Designing a minibinder against a plant lipocalin-family protein

A phenylalanine wedged between two prolines and a leucine in the sequence marks a strikingly hydrophobic loop on this target, a lipocalin/cytosolic fatty-acid binding domain-containing protein from flowering plants (Mesangiospermae). The binding outcomes here are predictions drawn from computed structures of the complex, and nothing is measured.

Target sequence: MTTQKKEKEVVKDLDLERYMGRWYEIASFPSIFQPKNGVDTRATYTLNPDGTVDVLNETWNSGKRAFIQGSAYKTDPKSDEAKFKVKFYVPPFLPIIPVTGDYWVLYIDPKYQHAVIGQASRSYLWILSRTAHVEEETYKQLLEKAVEEGYDVSKLQKTPQSDTPPESNAAPDDTKDQMLK

Starting binder sequence: MTREEVDAVFEAAIDFARDYDPDIVEPVEEAREEFRDDDDLDDDDSDYDDYLFNVFQDLSYLFNAAMDAAEERR

Backbone model:
Amino acid sequence: MTTQKKEKEVVKDLDLERYMGRWYEIASFPSIFQPKNGVDTRATYTLNPDGTVDVLNETWNSGKRAFIQGSAYKTDPKSDEAKFKVKFYVPPFLPIIPVTGDYWVLYIDPKYQHAVIGQASRSYLWILSRTAHVEEETYKQLLEKAVEEGYDVSKLQKTPQSDTPPESNAAPDDTKDQMLK
Amino acid sequence: MTREEVDAVFEAAIDFARDYDPDIVEPVEEAREEFRDDDDLDDDDSDYDDYLFNVFQDLSYLFNAAMDAAEERR
Repeated sequence: MTTQKKEKEVVKDLDLERYMGRWYEIASFPSIFQPKNGVDTRATYTLNPDGTVDVLNETWNSGKRAFIQGSAYKTDPKSDEAKFKVKFYVPPFLPIIPVTGDYWVLYIDPKYQHAVIGQASRSYLWILSRTAHVEEETYKQLLEKAVEEGYDVSKLQKTPQSDTPPESNAAPDDTKDQMLK
Repeated sequence: MTREEVDAVFEAAIDFARDYDPDIVEPVEEAREEFRDDDDLDDDDSDYDDYLFNVFQDLSYLFNAAMDAAEERR
């Protein structure tokens, strides 16, 4: 009997309303489009009355805003685990083919300021924060959480974040960030 | 999605890019070649669906930006 990694643990009983709002991407695994060219990459989550989440992902490439709109939902609505699927449609000019990916909240700090997001496959990893920049010690602690869940953090690439994040027509207000301080 | 279906989405994307923003044709062609070079990725592997999600996320970023720019020119 091999003693491989134990099953991944995810956050339980995530406060979904508290999780909503803006999250800046601090680091993530690289994609097929190499190297990553986006700056100020961020996500904005809005909770719907039916329990689904509207997802707006944004990035800036050479000053041009790019975005994706999609939805997130619990993989198992009866589970207390923070395991979601994120869905959007392709191609963008004729969006009829759904694609889905795992969104597993591996870690959330008690103040809901920093999160580590993974997938069942461990194919991708995101480090998210309510602020565009995090202190080095905080970043190290987030990496430790990812390592505890079996991720190879040497693959992470830091996402460039400007000092003054750009505005967006769909951007949530700053009130949620202030309320969480 | 099968690998053939994914390749068909890349082909449609390249055709669209030629009409609407020729500057993104090369990045999309490069991504198609990177996908083809990853033919060791097993279709029944749990990694495949998540890999496709990330590929199509980046592709969608490119096309949403191009389509926004085209709307502004009209």

That phenylalanine is the target's F93. The 74-residue binder meets its loop, other loops and the neighbouring strands mainly through helix 3. Every substitution is in the binder, and each variant is built on and compared with the reference, meaning the best design so far.

We begin with S60->F and F63->R in helix 3, where S60 rests against the target's I68 and P92, and F63 against its P92 and F93. The predicted interaction is greatly weakened. No reliable pose emerges, so there are no new contacts to read. Crowding at 60 or a charge beside the hydrophobic loop could be responsible.

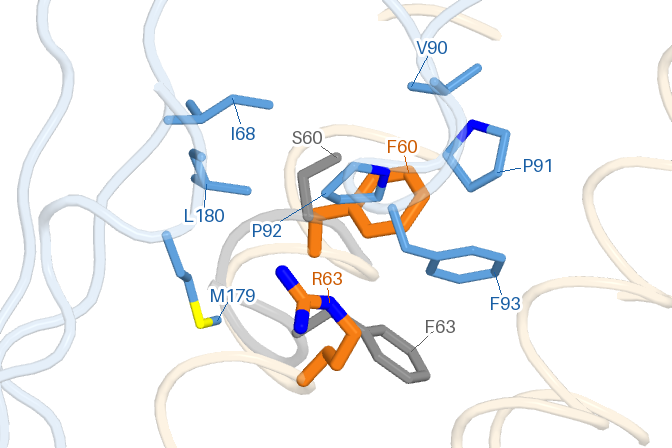
S60->F and F63->R near the target's I68, P92 and F93, with old side chains in gray, new ones in orange and target residues in blue. Here and below, any dashes link polar atoms that lie close in one sampled model; the text counts only contacts that most of the models share.

M67->R replaces a helix 3 methionine that only grazes the target's F93. The computed verdict is detrimental. The complex cannot be modelled with confidence, so the slim original contact explains little, although arginine may be a poor neighbour for that greasy loop.

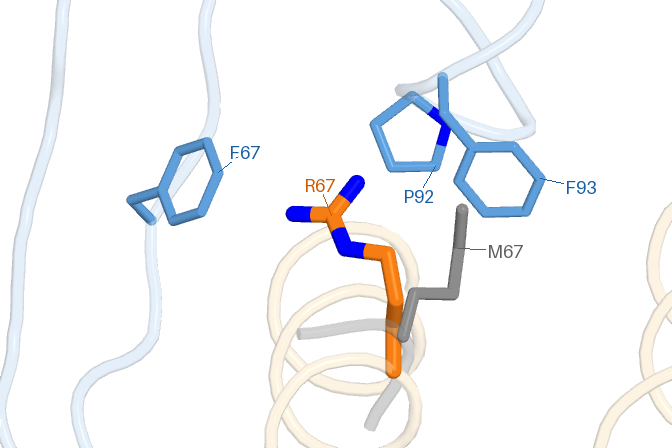
M67->R beside the target's F67, P92 and F93.

S46->N and Q57->R come together in helix 3. S46 brushes the target's S121, while Q57 lies against its I68 and F88. The predicted outcome is a complex of about the same stability. N46 makes only glancing contacts, and R57 keeps both partners and reaches the target's Y124. Arginine's long aliphatic stem can probably pack as glutamine does. The starting design remains the reference.

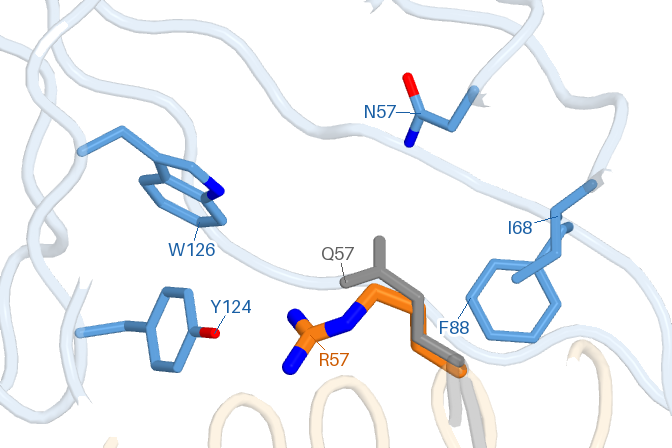
Q57->R among the target's N57, I68, F88 and Y124.

Next are Y61->N and A65->N, also in helix 3. Y61 spreads over the target's strand residues N57 to T59 and A66 to I68, whereas A65 just reaches the target's A66. With this pair, the binder is expected to fall far short of the reference. It has no dependable pose. Losing the broad tyrosine ring is the likeliest cause, though asparagine is also a weak helix former at either position.

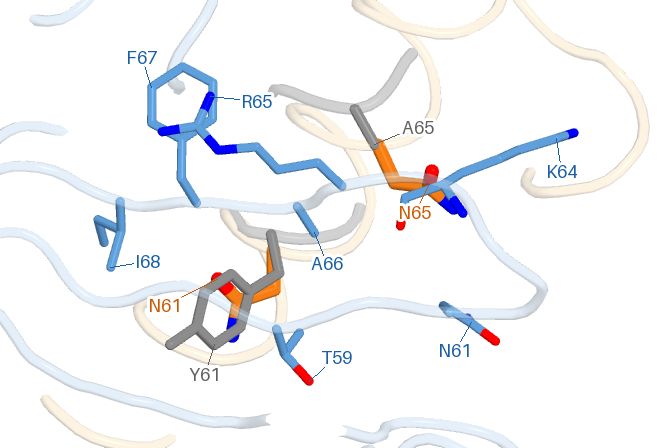
Y61->N and A65->N by the target's T59, A66, F67 and I68.

D58->P is paired with F63->W. The binder's D58, in mid-helix 3, hydrogen bonds to the target's S31 and leans on its F33, and F63 covers the target's P92 and F93. The modelled interaction is weakened. P58 touches both old partners without the hydrogen bond, W63 finds no lasting contact, and the binder's E34 and V55 leave the target's I32. Proline may distort the helix, and tryptophan may be too large for its spot.

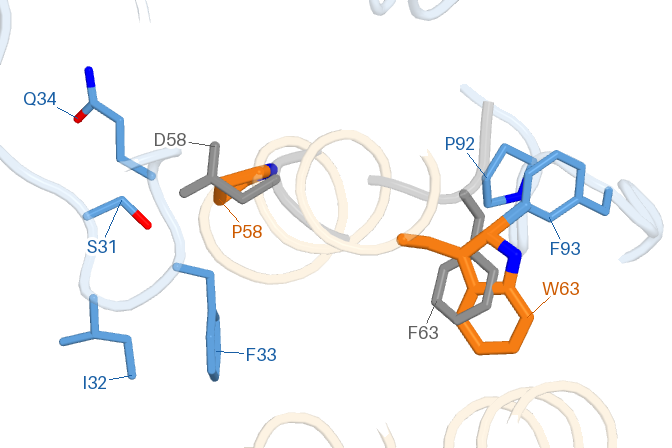
D58->P and F63->W with the target's S31, F33, P92 and F93.

D58->Q and S60->N alter the aspartate bonded to the target's S31 and the serine beside its I68 and P92. The predicted verdict is inconsequential. Q58 gives up that bond and lies on the target's F33 and Q34. N60 keeps the serine's partners, adds the target's F88 and hydrogen bonds to its Y89 backbone. A loss and a gain may cancel, and the pair is not kept.

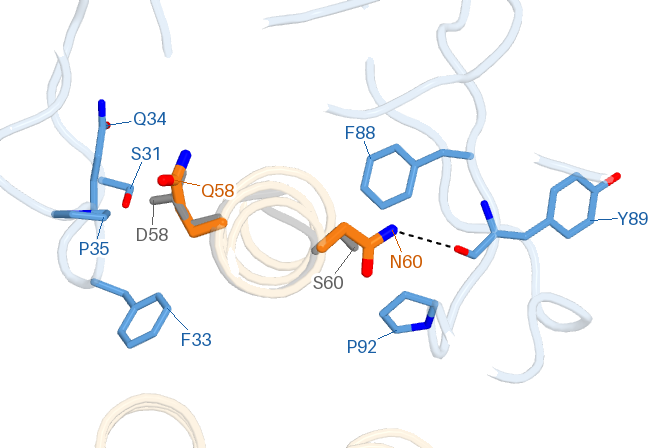
S60->N and D58->Q near the target's S31, F33, Q34, Y89 and P92.

F53->L comes with S60->D. The binder's F53 sits in helix 3 on a strand patch of the target's V86, F88, V99, T100 and G101, and S60 adjoins the target's I68 and P92. The computed outcome is a heavily destabilized complex, with no trustworthy pose. Leucine may underfill the patch. Alternatively, since neutral asparagine is tolerated at 60, the trouble may be burying a charge there.

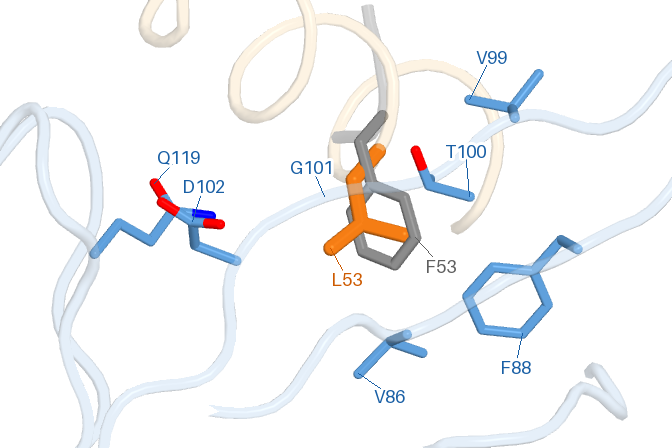
F53->L against the target's V86, F88, V99, T100 and G101.

N64->M and A65->F sit late in helix 3, where N64 hydrogen bonds to the backbone of the target's F67 and A65 skims its A66. With both included, the binder is predicted to outbind the reference. M64 trades the bond for packing against the target's A66, F67 and P92, and F65 extends across its T59, W60, N61 and A66. The added buried surface probably outweighs the lost bond, though neither substitution can be credited alone. This variant becomes the reference.

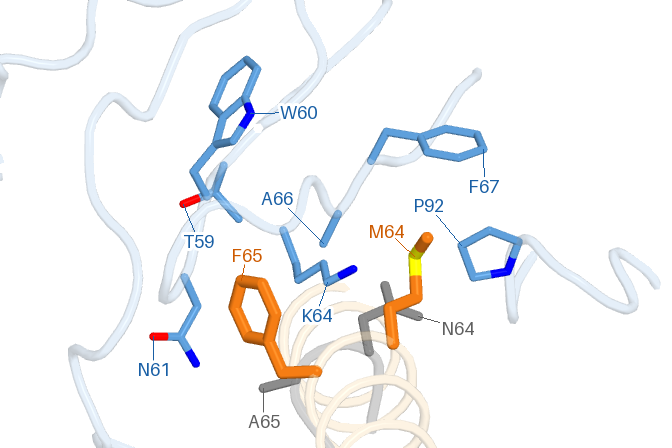
A65->F and N64->M by the target's T59, W60, A66, F67 and P92, with the old binder laid onto the new pose.

A31->D changes a helix 2 residue touching the target's I32 and F33, and F56->M changes a helix 3 residue on the target's V90, I97 and V99. The predicted interaction is preserved. D31 hardly reaches the target's I32, while M56 holds its V90 and V99 but lets go of I97. Methionine seems an adequate hydrophobic stand-in, and position 31 looks peripheral. Neither is carried forward.

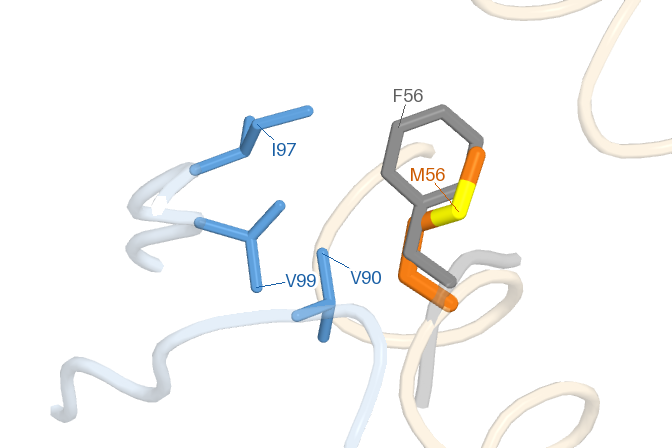
F56->M next to the target's V90, I97 and V99.

N54->H and D58->Q are a turn apart on helix 3. N54 contacts the target's Y124, and D58 bonds to its S31 and packs on F33. The modelled verdict is detrimental. H54 touches the target's S31 and Y124, while Q58 again shifts to its F33 and Q34 without the hydrogen bond. That loss may go uncompensated this time, or histidine may itself fit poorly.

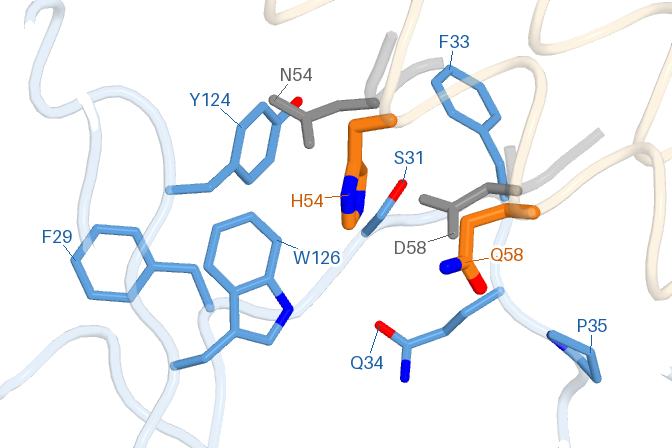
D58->Q and N54->H near the target's S31, F33, Q34 and Y124.

E34->R reverses a charge on helix 2, at a residue in only faint contact with the target's I32. The predicted outcome is a less stable complex. R34 is just as marginal and the binder's V9 picks up the target's V90, so the contacts don't explain the decline.

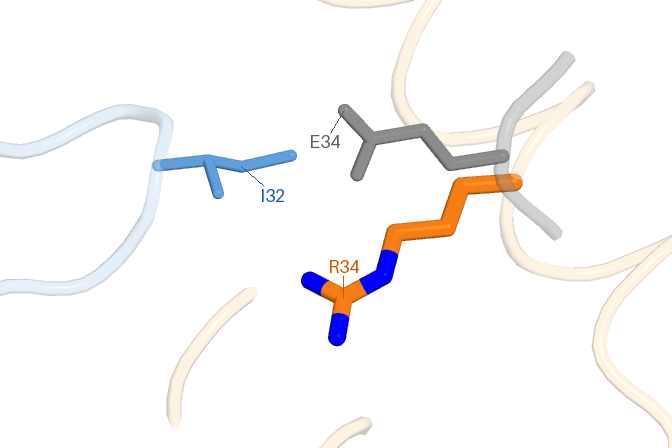
E34->R beside the target's I32.

Q57->Y replaces a glutamine that, in the current reference, hydrogen bonds to the target's N57 and packs against its I68 and F88. With tyrosine there, the binder is expected to underperform the reference. Y57 keeps all of those interactions and also packs on the target's N57, so no missing contact accounts for the result. The large, rigid ring may subtly disturb how the helix sits.

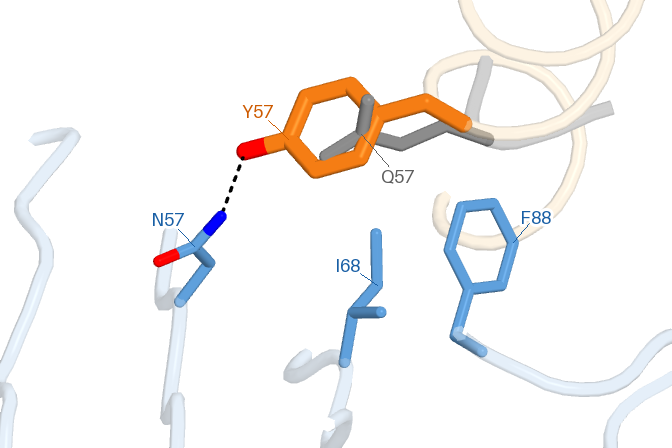
Q57->Y among the target's N57, I68 and F88.

F16->I and D58->Y involve a helix 1 ring resting on the target's F93 and the aspartate at its S31 and F33. The computed interaction is severely weakened. I16 touches the target's L94 instead, and Y58 lies along its F33, Q34 and P35 with no bond to S31. The binder's L59 also leaves the target's F33, and S60 leaves its P92. A bulky residue at 58 may displace helix 3, and the lost aromatic pairing at 16 could add to the cost.

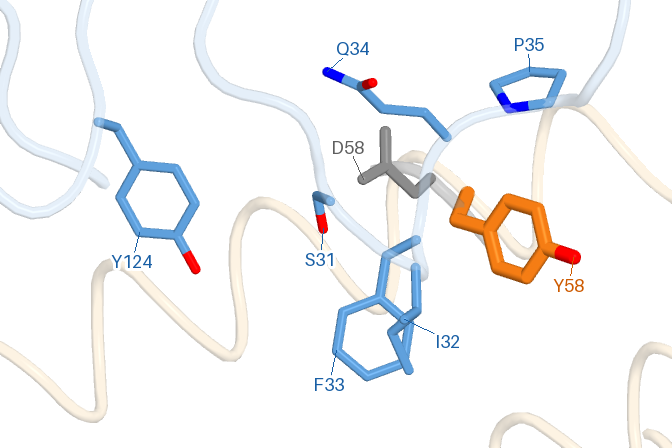
D58->Y with the target's S31, F33, Q34 and P35.

Q57->H returns to the glutamine that meets the target's N57, I68 and F88. The predicted verdict is inconsequential, and the reference stands. H57 makes the same contacts as tyrosine, hydrogen bond included. Taken with arginine, this suggests that the position accepts a compact ring or a flexible chain more readily than a large ring.

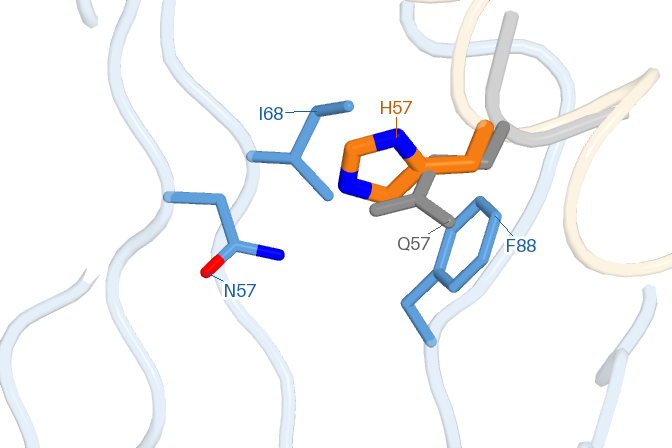
Q57->H among the target's N57, I68 and F88.

D50->N acts early in helix 3. The binder's D50 contacts the target's Q119 and hydrogen bonds to its S121 and its D102 backbone, while sitting near the negative charge of D102. The modelled outcome is a more stable complex. N50 loses the bond to S121 but keeps the backbone bond and gains another to the target's D102 side chain. The likely reason is that an amide of nearly the same shape replaces repulsion with a hydrogen bond donor. This variant is now the reference.

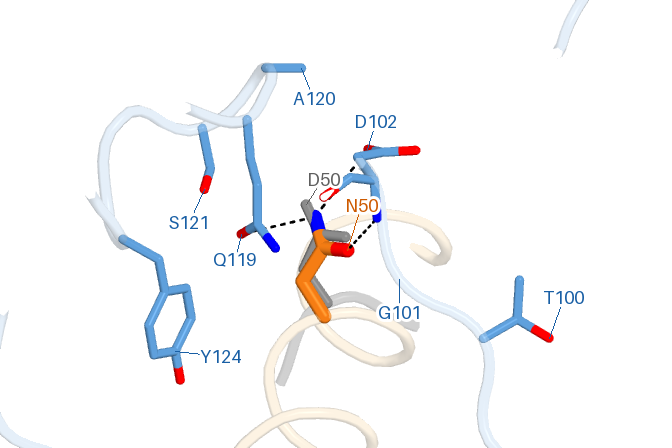
D50->N by the target's D102, Q119 and S121.

A12->M and F63->L involve a helix 1 alanine with no consistent target contact and a helix 3 ring now lying on the target's F93. With these included, the binder is predicted to outbind the reference. M12 reaches the target's P91 and F93, and L63 settles against its P92. Together they plausibly enclose the hydrophobic loop more snugly, though their contributions can't be separated. Both are kept.

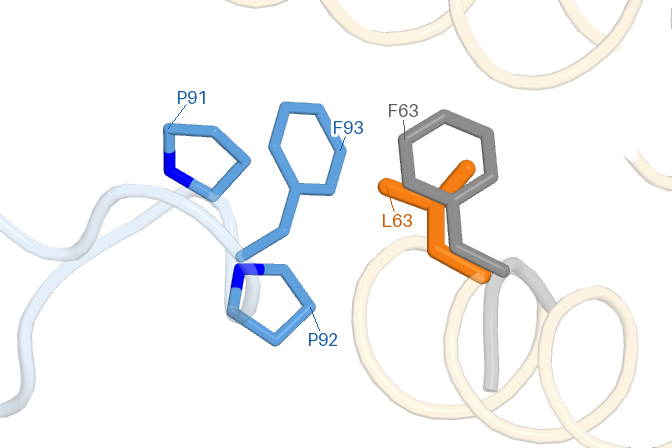
F63->L at the target's P91, P92 and F93.

That last variant is the best overall, carrying A12->M, D50->N, F63->L, N64->M and A65->F. Its interface is modelled with confidence, and its predicted binding is far better than that of the starting design.

Final binder sequence: MTREEVDAVFEMAIDFARDYDPDIVEPVEEAREEFRDDDDLDDDDSDYDNYLFNVFQDLSYLLMFAMDAAEERR

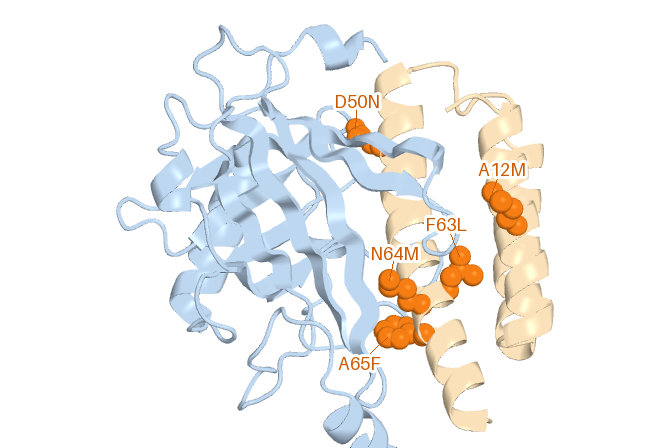
The final complex, with the target in pale blue, the binder in pale orange and side chains that differ from the start as orange spheres.

For this target, the predictions favor a helix with a broad hydrophobic face along the strands. Binder F53 covers the patch around the target's V86 and F88, Y61 and F65 cover the region of its T59 and A66, and position 56 takes phenylalanine or methionine. Around the target's P91 to F93 loop, they favor nonpolar side chains: binder M12, F16, L63 and M64. On the polar side, they favor a neutral amide at binder 50 facing the target's D102, aspartate at 58 for the target's S31, and glutamine or histidine at 57 for the target's N57. Binder 60 suits a small, uncharged polar residue.

The predictions disfavor an acid at binder 50, tyrosine at 57 and arginine at 34 or 67, each tested alone. On weaker evidence from paired substitutions, they also argue against shrinking the rings at 16, 53 and 61, proline or tyrosine at 58, phenylalanine or aspartate at 60, and arginine or tryptophan at 63.